# Mutations in a nanobody against pyrimidine dimer DNA glycosylase

The target was pyrimidine dimer DNA glycosylase: MRIWDINPQRLCRNHLLGDHRELHAIWSVLVNGKQGYARHPETLRWKGKLKALYGRHELLVTEMSGRSYRHRSPLAKQQGTGMARQRALVDTPGEQVRILRSKRYQCDV

The starting nanobody, numbered sequentially along its chain, was: QVQLQESGGGLVQPGGSLRLSCAASGFTFSDDIVNWVRQAPEKGLEWVSAIFNEDGPEYYKDSVKGRFTVSRDNAKNTLYLQMNSLKPEDAAQYYCAKLEQTRYSFKFYRGQGTQVTVSS

This is the structural model for those sequences.
Amino acid sequence: MRIWDINPQRLCRNHLLGDHRELHAIWSVLVNGKQGYARHPETLRWKGKLKALYGRHELLVTEMSGRSYRHRSPLAKQQGTGMARQRALVDTPGEQVRILRSKRYQCDV
Amino acid sequence: QVQLQESGGGLVQPGGSLRLSCAASGFTFSDDIVNWVRQAPEKGLEWVSAIFNEDGPEYYKDSVKGRFTVSRDNAKNTLYLQMNSLKPEDAAQYYCAKLEQTRYSFKFYRGQGTQVTVSS
Repeated sequence: MRIWDINPQRLCRNHLLGDHRELHAIWSVLVNGKQGYARHPETLRWKGKLKALYGRHELLVTEMSGRSYRHRSPLAKQQGTGMARQRALVDTPGEQVRILRSKRYQCDV
Repeated sequence: QVQLQESGGGLVQPGGSLRLSCAASGFTFSDDIVNWVRQAPEKGLEWVSAIFNEDGPEYYKDSVKGRFTVSRDNAKNTLYLQMNSLKPEDAAQYYCAKLEQTRYSFKFYRGQGTQVTVSS
């Protein structure tokens, strides 16, 4: 389970929708104090970076809107506090593309 | 009411430069992400660039990285796109665009656009 660090326009439909879904799950953990994914490495990667995570959400929903995908899951902008940049990458963007391609039987990357 | 107005388009030769502007009103510009998108004939809207704050982060479509620079001036409610090393494939109608999130819905806003034409 992860939020990708590549441009949303490079994500196929399934990966774009998945990235959006995982973002909401991590947002809920960090904002509402839920314990589910609280110790997951991806959740910890975004701790203190809700402003950056909000920005990622905006890029995802802009791409979804450009593809005419319907969505009704807004985030509260004022909850987007902390650091505005995500600089802690688990994999390089090139490695992320390779990982996504290994799953491309569901879509093109 | 959200209003976006693009300007600065024109005709340039390949390798030339243009600077686009987007004047914004009717919302709190300083905290909103406003995007550059473009549309070539018979193509859908294509995302180009975005910037979150005056000091970034900046985001670019891969094919324009290193050639385009997005910036904003929150005091002037204005978004900019500096386009260098223009190529024929960059020719399009350019728009600034935003999604306005409400509690239960989204609205997509863009201006009338500004035409960028690249020809030798």

All structures were computer models, and effects on binding were predicted by scoring them, not measured.

1. The first round combined P57W, Q101H and T102Y, and was far inferior to the start by the score. In the starting nanobody, Pro57 of CDR2 lay against target Arg85. In CDR3, Gln101 hydrogen-bonded to the target's Glu58 and Leu75 backbone and leaned on its Pro74, which binder Thr102 only grazed. The variant could not be placed confidently on the target, and no single mutation could be blamed.

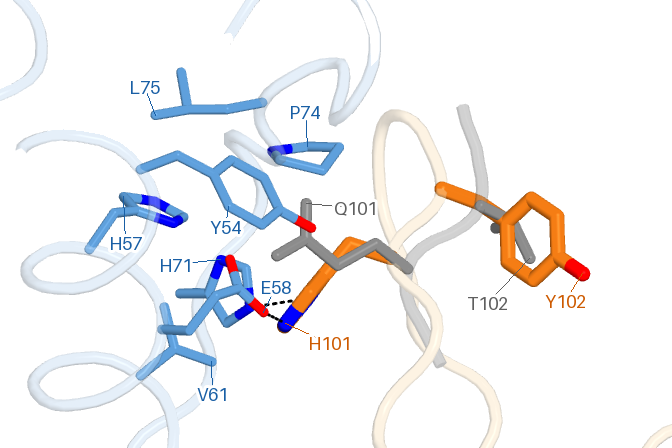
Q101H and T102Y near target Glu58, Pro74 and Leu75, with old side chains gray, new ones orange and target residues blue. Only one of the repeated predictions is pictured each time, with dashes for its possible hydrogen bonds; the description keeps to bonds found in a majority of the models.

2. P57Y alone was also far inferior. Where proline had rested on target Arg85, tyrosine left no reliable model of the complex. Proline is compact and restricts the backbone, so it may have held CDR2 in a shape that fitted this target loop.

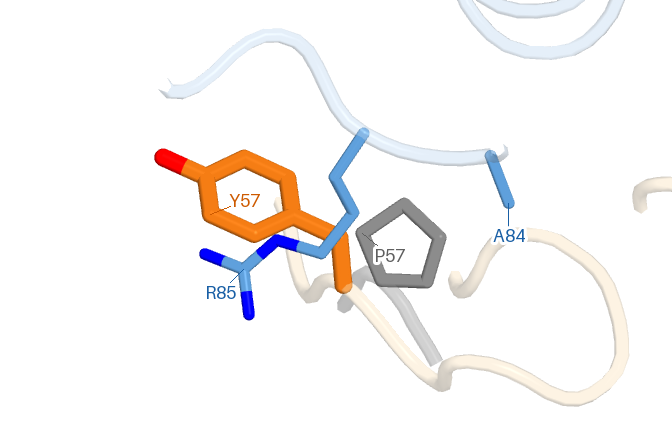
P57Y beside target Ala84 and Arg85.

3. D31Q with F108L was superior by the score and became the working design. Binder residue 31 kept its hydrogen bond to target Lys77, made through the backbone. Binder Phe108 had no stable contact, whereas Leu108 brushed target Thr62 and Ser65. Leucine may have fitted more easily beside that helix, but the two mutations were not tested apart.

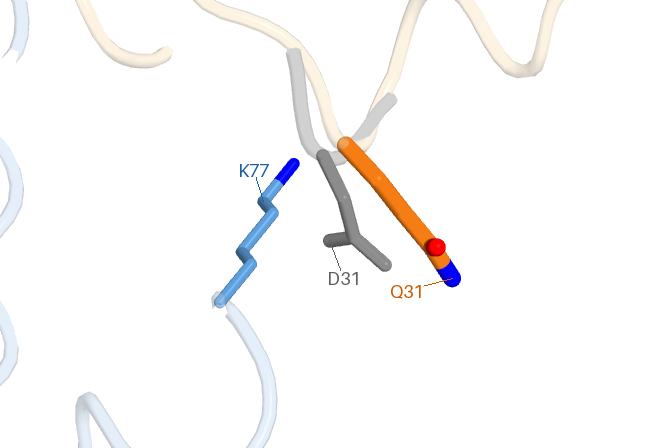
D31Q beside target Lys77.

4. The score put D55Y, P57Y and F106M together far below the working design. The backbone of binder Asp55 had bonded to target Arg85, and binder Phe106 had nestled among target Val61, His71, Ser73 and Pro74. No dependable arrangement emerged for the variant. P57Y, already damaging alone, might have been enough to explain this.

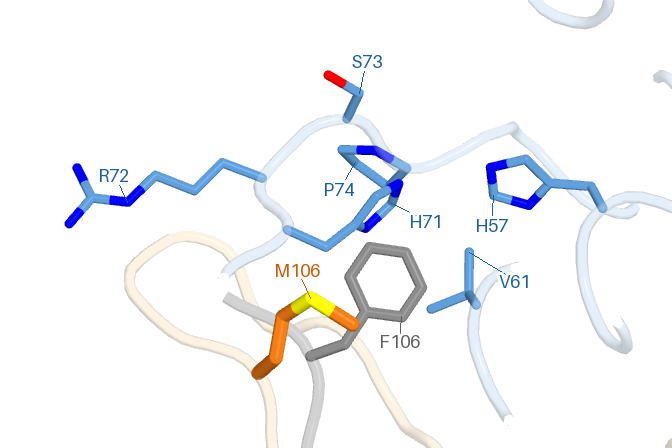
F106M, overlaid on the earlier pose, among target Val61, His71, Ser73 and Pro74.

5. N35Y, D55W and G56E gave a far inferior design. Binder Asn35 had lightly touched target Leu59 and Thr62, while binder Asp55 bonded to target Arg85 and Gly56 skimmed it. All three replacements were larger, and the nanobody's position became uncertain. Crowding was a plausible cause, as was losing glycine's backbone freedom.

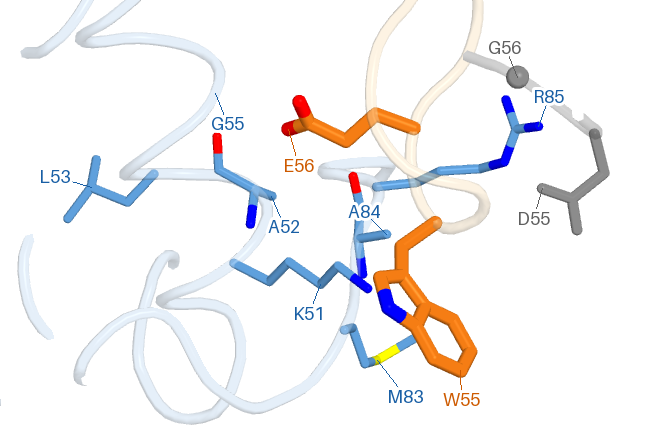
G56E and D55W, overlaid on the earlier pose, near target Lys51, Ala84 and Arg85.

6. By the score, L99Y was far inferior. Leu99 in CDR3 had sat against Val61 and Thr62 on a target helix, and with tyrosine the model found no convincing complex. The site probably suited a compact hydrophobic side chain and lacked room for a long, polar-tipped ring.

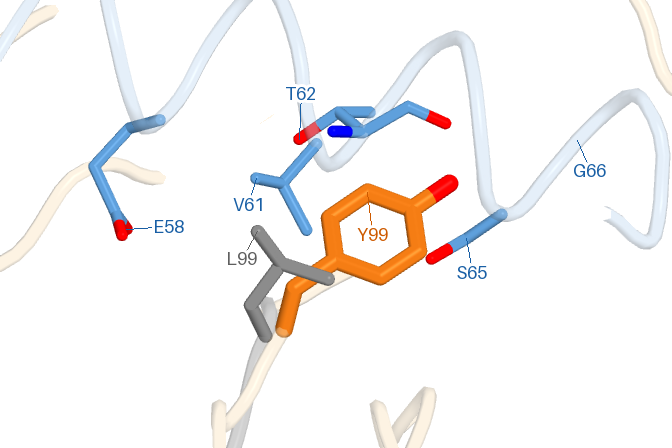
L99Y, overlaid on the earlier pose, facing target Glu58, Val61 and Thr62.

7. Pairing P57T with F106V likewise proved far inferior. It removed both the proline against target Arg85 and the aromatic ring against target His71 and Pro74, and the new contacts could not be established. Valine may have been too short to span that patch, though losing proline could also account for the result.

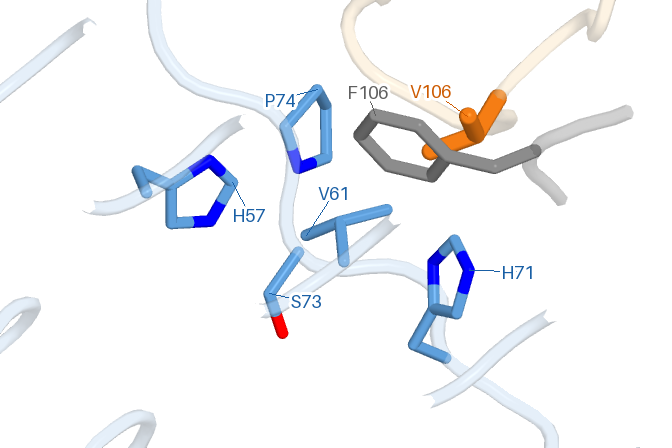
F106V near target Val61, His71 and Pro74.

8. K107R was superior by the score and was carried forward. Neither lysine nor arginine at this CDR3 position held a lasting contact with the target. Elsewhere, the binder's own Glu58 gained a salt bridge to target Arg85, while binder Gln101 lost its bond to the backbone of target Leu75. Any benefit was presumably indirect, and the contacts did not clearly explain it.

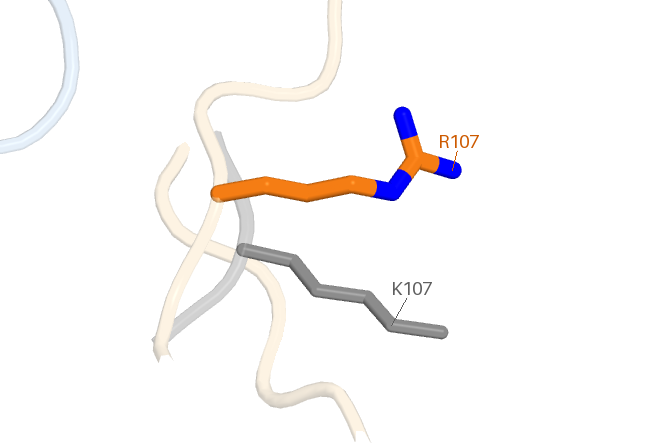
K107R, with no target residue close enough to draw.

9. S30Y was inferior to the new working design. Ser30 in CDR1 had just reached target Lys77, but tyrosine found no steady partner. Binder Asp32 gained a salt bridge to that lysine, normally a favorable change, so the contacts left the decline unexplained.

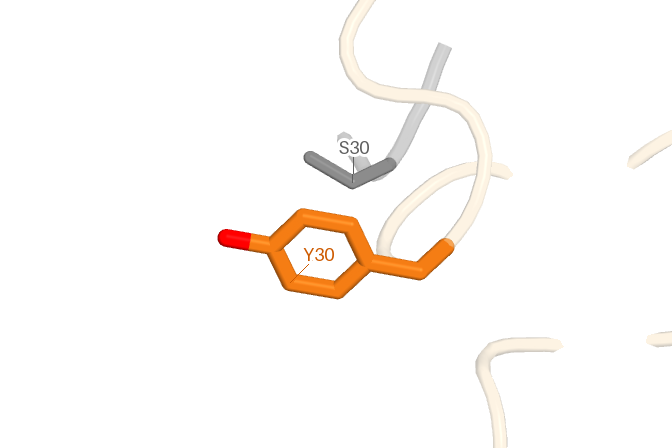
S30Y, with no target residue near enough to show.

10. S30G, Q31N and N53L were together far superior by the score, and all entered the working design. Binder Gln31 had offered only a backbone bond to target Lys77. The shorter Asn31 hydrogen-bonded to the target's Lys51 and the backbone of its Lys77 and Gly80, and fitted against its Lys51, Tyr54 and Lys77. Binder Gly30 grazed target Lys51, while Leu53 lost the faint contact Asn53 had made there. Target Lys77 also gained a hydrogen bond from binder Thr28, plus packing and a salt bridge from Asp32, although binder Glu58 lost its bridge to target Arg85. A better-seated CDR1 was the likely explanation, but no mutation could be credited individually.

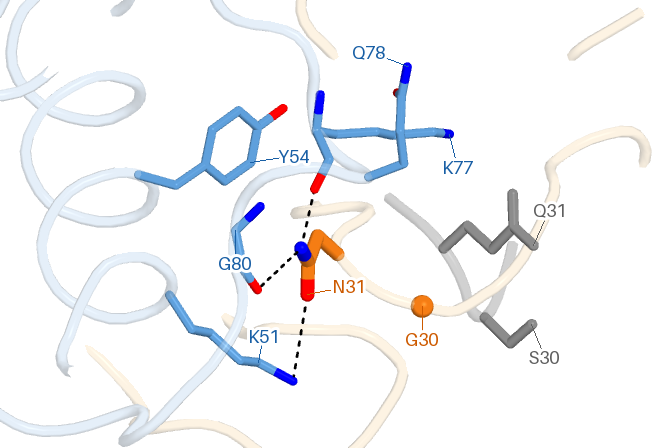
Q31N and S30G near target Lys51, Tyr54, Lys77 and Gly80, with the old binder overlaid on the new pose.

11. Y59A scored as far inferior. Tyr59 in CDR2 had lain against target Leu59, and alanine did not keep that contact. Binder Phe52 picked up the leucine and Asp55 gained a backbone bond to target Arg85, but binder Thr28 and Asn31 lost their bonds to target Lys77 and Lys51, respectively. The ring may have both covered a hydrophobic spot and steadied the nanobody's orientation.

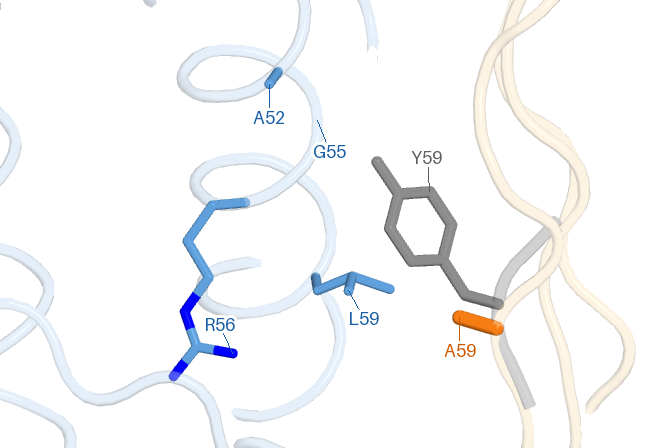
Y59A near target Gly55, Arg56 and Leu59.

12. With G56K and L99M, the design was again far inferior. The backbone of binder Gly56 had bonded to target Arg85, and binder Leu99 had fitted against target Glu58, Val61 and Thr62. The variant had no trustworthy placement. Lysine might have been repelled by the arginine, or flexible methionine might have fitted less snugly than leucine.

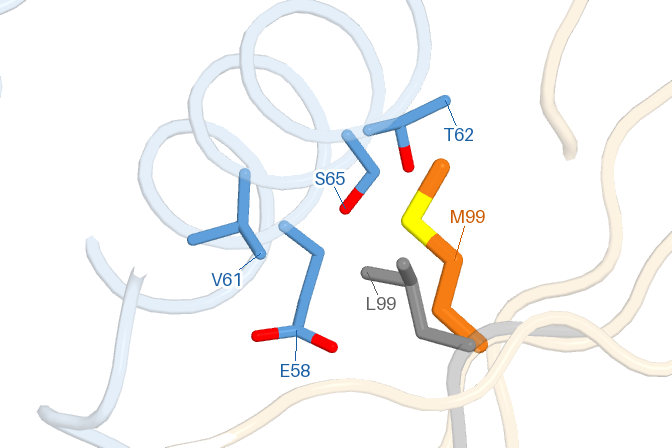
L99M, overlaid on the earlier pose, beside target Glu58, Val61 and Thr62.

13. Y59S was far inferior by the score. Serine scarcely reached target Leu59. Despite new packing by binder Ile33 and Trp47, the same CDR1 hydrogen bonds disappeared as with alanine, and binder Asp32 no longer lay against target Lys77. A hydroxyl on a short side chain apparently could not replace tyrosine's broad ring.

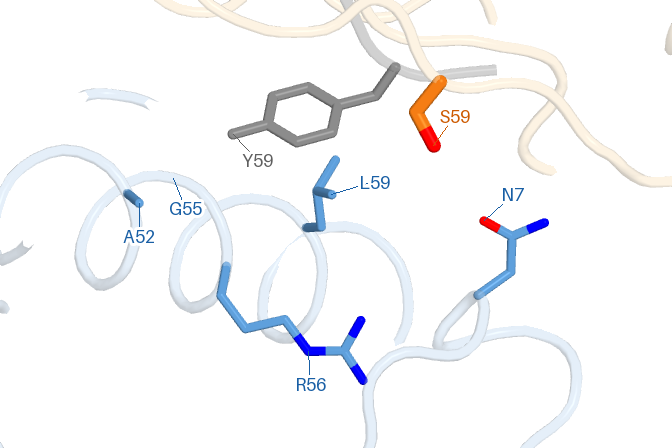
Y59S near target Asn7, Gly55 and Leu59.

14. D55N left the score about level and was not kept. Either residue bonded to target Lys51 through its backbone, and binder Glu54 added another such bond in the variant. A main-chain contact would explain why removing the negative charge mattered little.

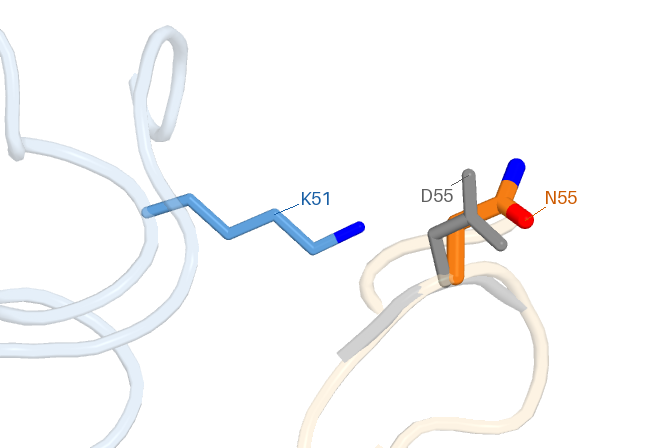
D55N beside target Lys51.

15. G30E was roughly equal by the score, so glycine stayed. Glutamate exchanged a glancing contact with target Lys51 for equally light ones with target Lys77 and Gln78, while binder Asn31, Asp32 and Ile33 each lost some packing. That tolerance suggested glycine itself was not essential here.

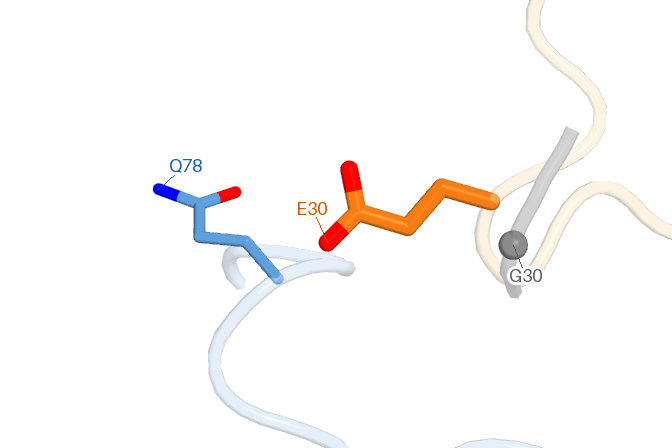
G30E beside target Gln78.

16. I33K with G56E came out far inferior. Ile33 in CDR1 had rested on target Tyr54 and Glu58, and binder Gly56 had bonded to target Arg85. Although lysine could in principle pair with that glutamate, no confident complex formed in the model. Burying a charge or replacing the loop's glycine could each have been responsible.

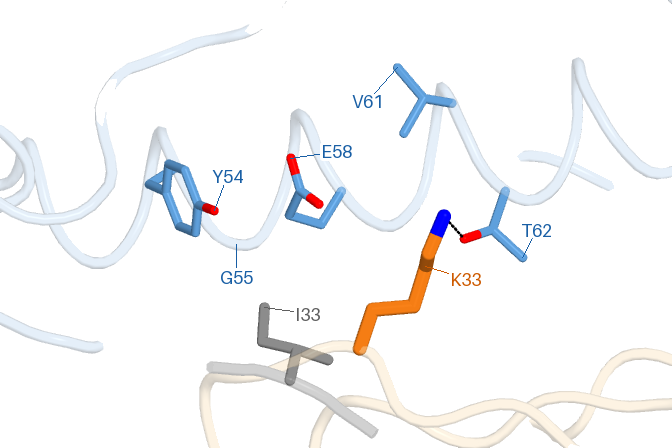
I33K near target Tyr54, Gly55 and Glu58.

17. I33E and P57W were far inferior by the score, leaving the working design unchanged. The first put an acid where isoleucine had met target Tyr54 and Glu58, inviting repulsion. The second put a bulky ring where proline had met target Ala84 and Arg85. With no reliable pose and two mutations at once, the cause remained open.

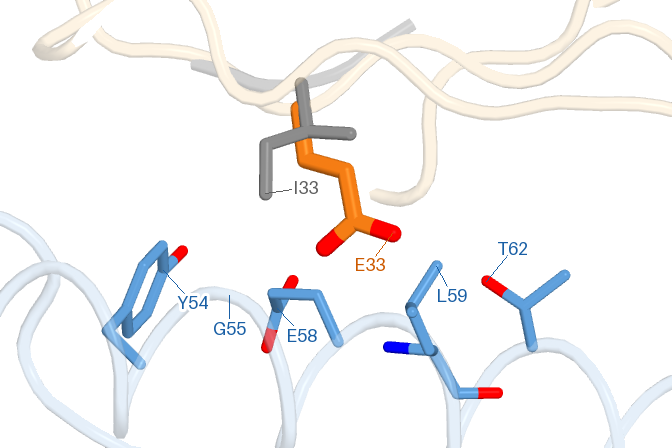
I33E, overlaid on the earlier pose, near target Tyr54, Glu58 and Leu59.

The best design came from round 10 and was far superior to the start by the score. It carried S30G, D31N (by way of glutamine), N53L, K107R and F108L, and its interface was predicted with confidence.

Its sequence was: QVQLQESGGGLVQPGGSLRLSCAASGFTFGNDIVNWVRQAPEKGLEWVSAIFLEDGPEYYKDSVKGRFTVSRDNAKNTLYLQMNSLKPEDAAQYYCAKLEQTRYSFRLYRGQGTQVTVSS

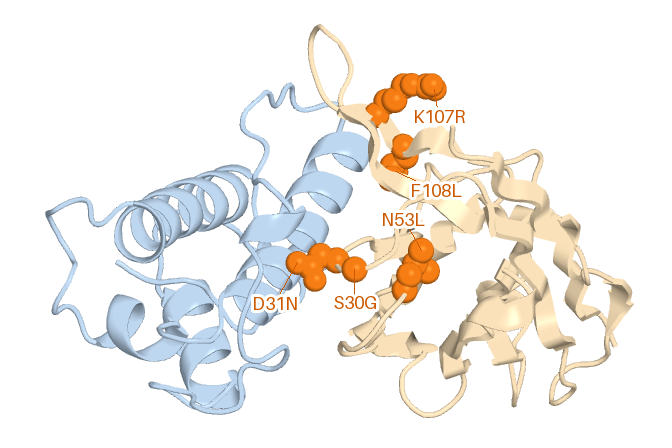
The final complex, with the target pale blue, the binder pale orange and side chains that differ from the start as orange spheres.

The predictions favored a polar CDR1 around target Lys51 and Lys77, with a short amide at binder position 31, a hydroxyl at 28 and an acid at 32. Along the target helix running through Tyr54 and Thr62, they favored hydrophobic cover from the binder's branched Ile33, Leu99 and Leu108 and aromatic Trp47, Phe52 and Tyr59. On the flanks, binder Gly56 and Pro57 met target Arg85, binder Phe106 covered target His71 and Pro74, and binder Asp62, never varied, paired with target Asn7 and Arg10.

The clearest things to avoid for predicted binding were a small side chain at binder position 59 and tyrosine at 57, 99 or, less severely, 30. Charges at 33 or 56 and replacements for Phe106 also fared badly, but were tried only alongside other mutations. Asparagine at 55 and glutamate at 30 were tolerated without a predicted gain.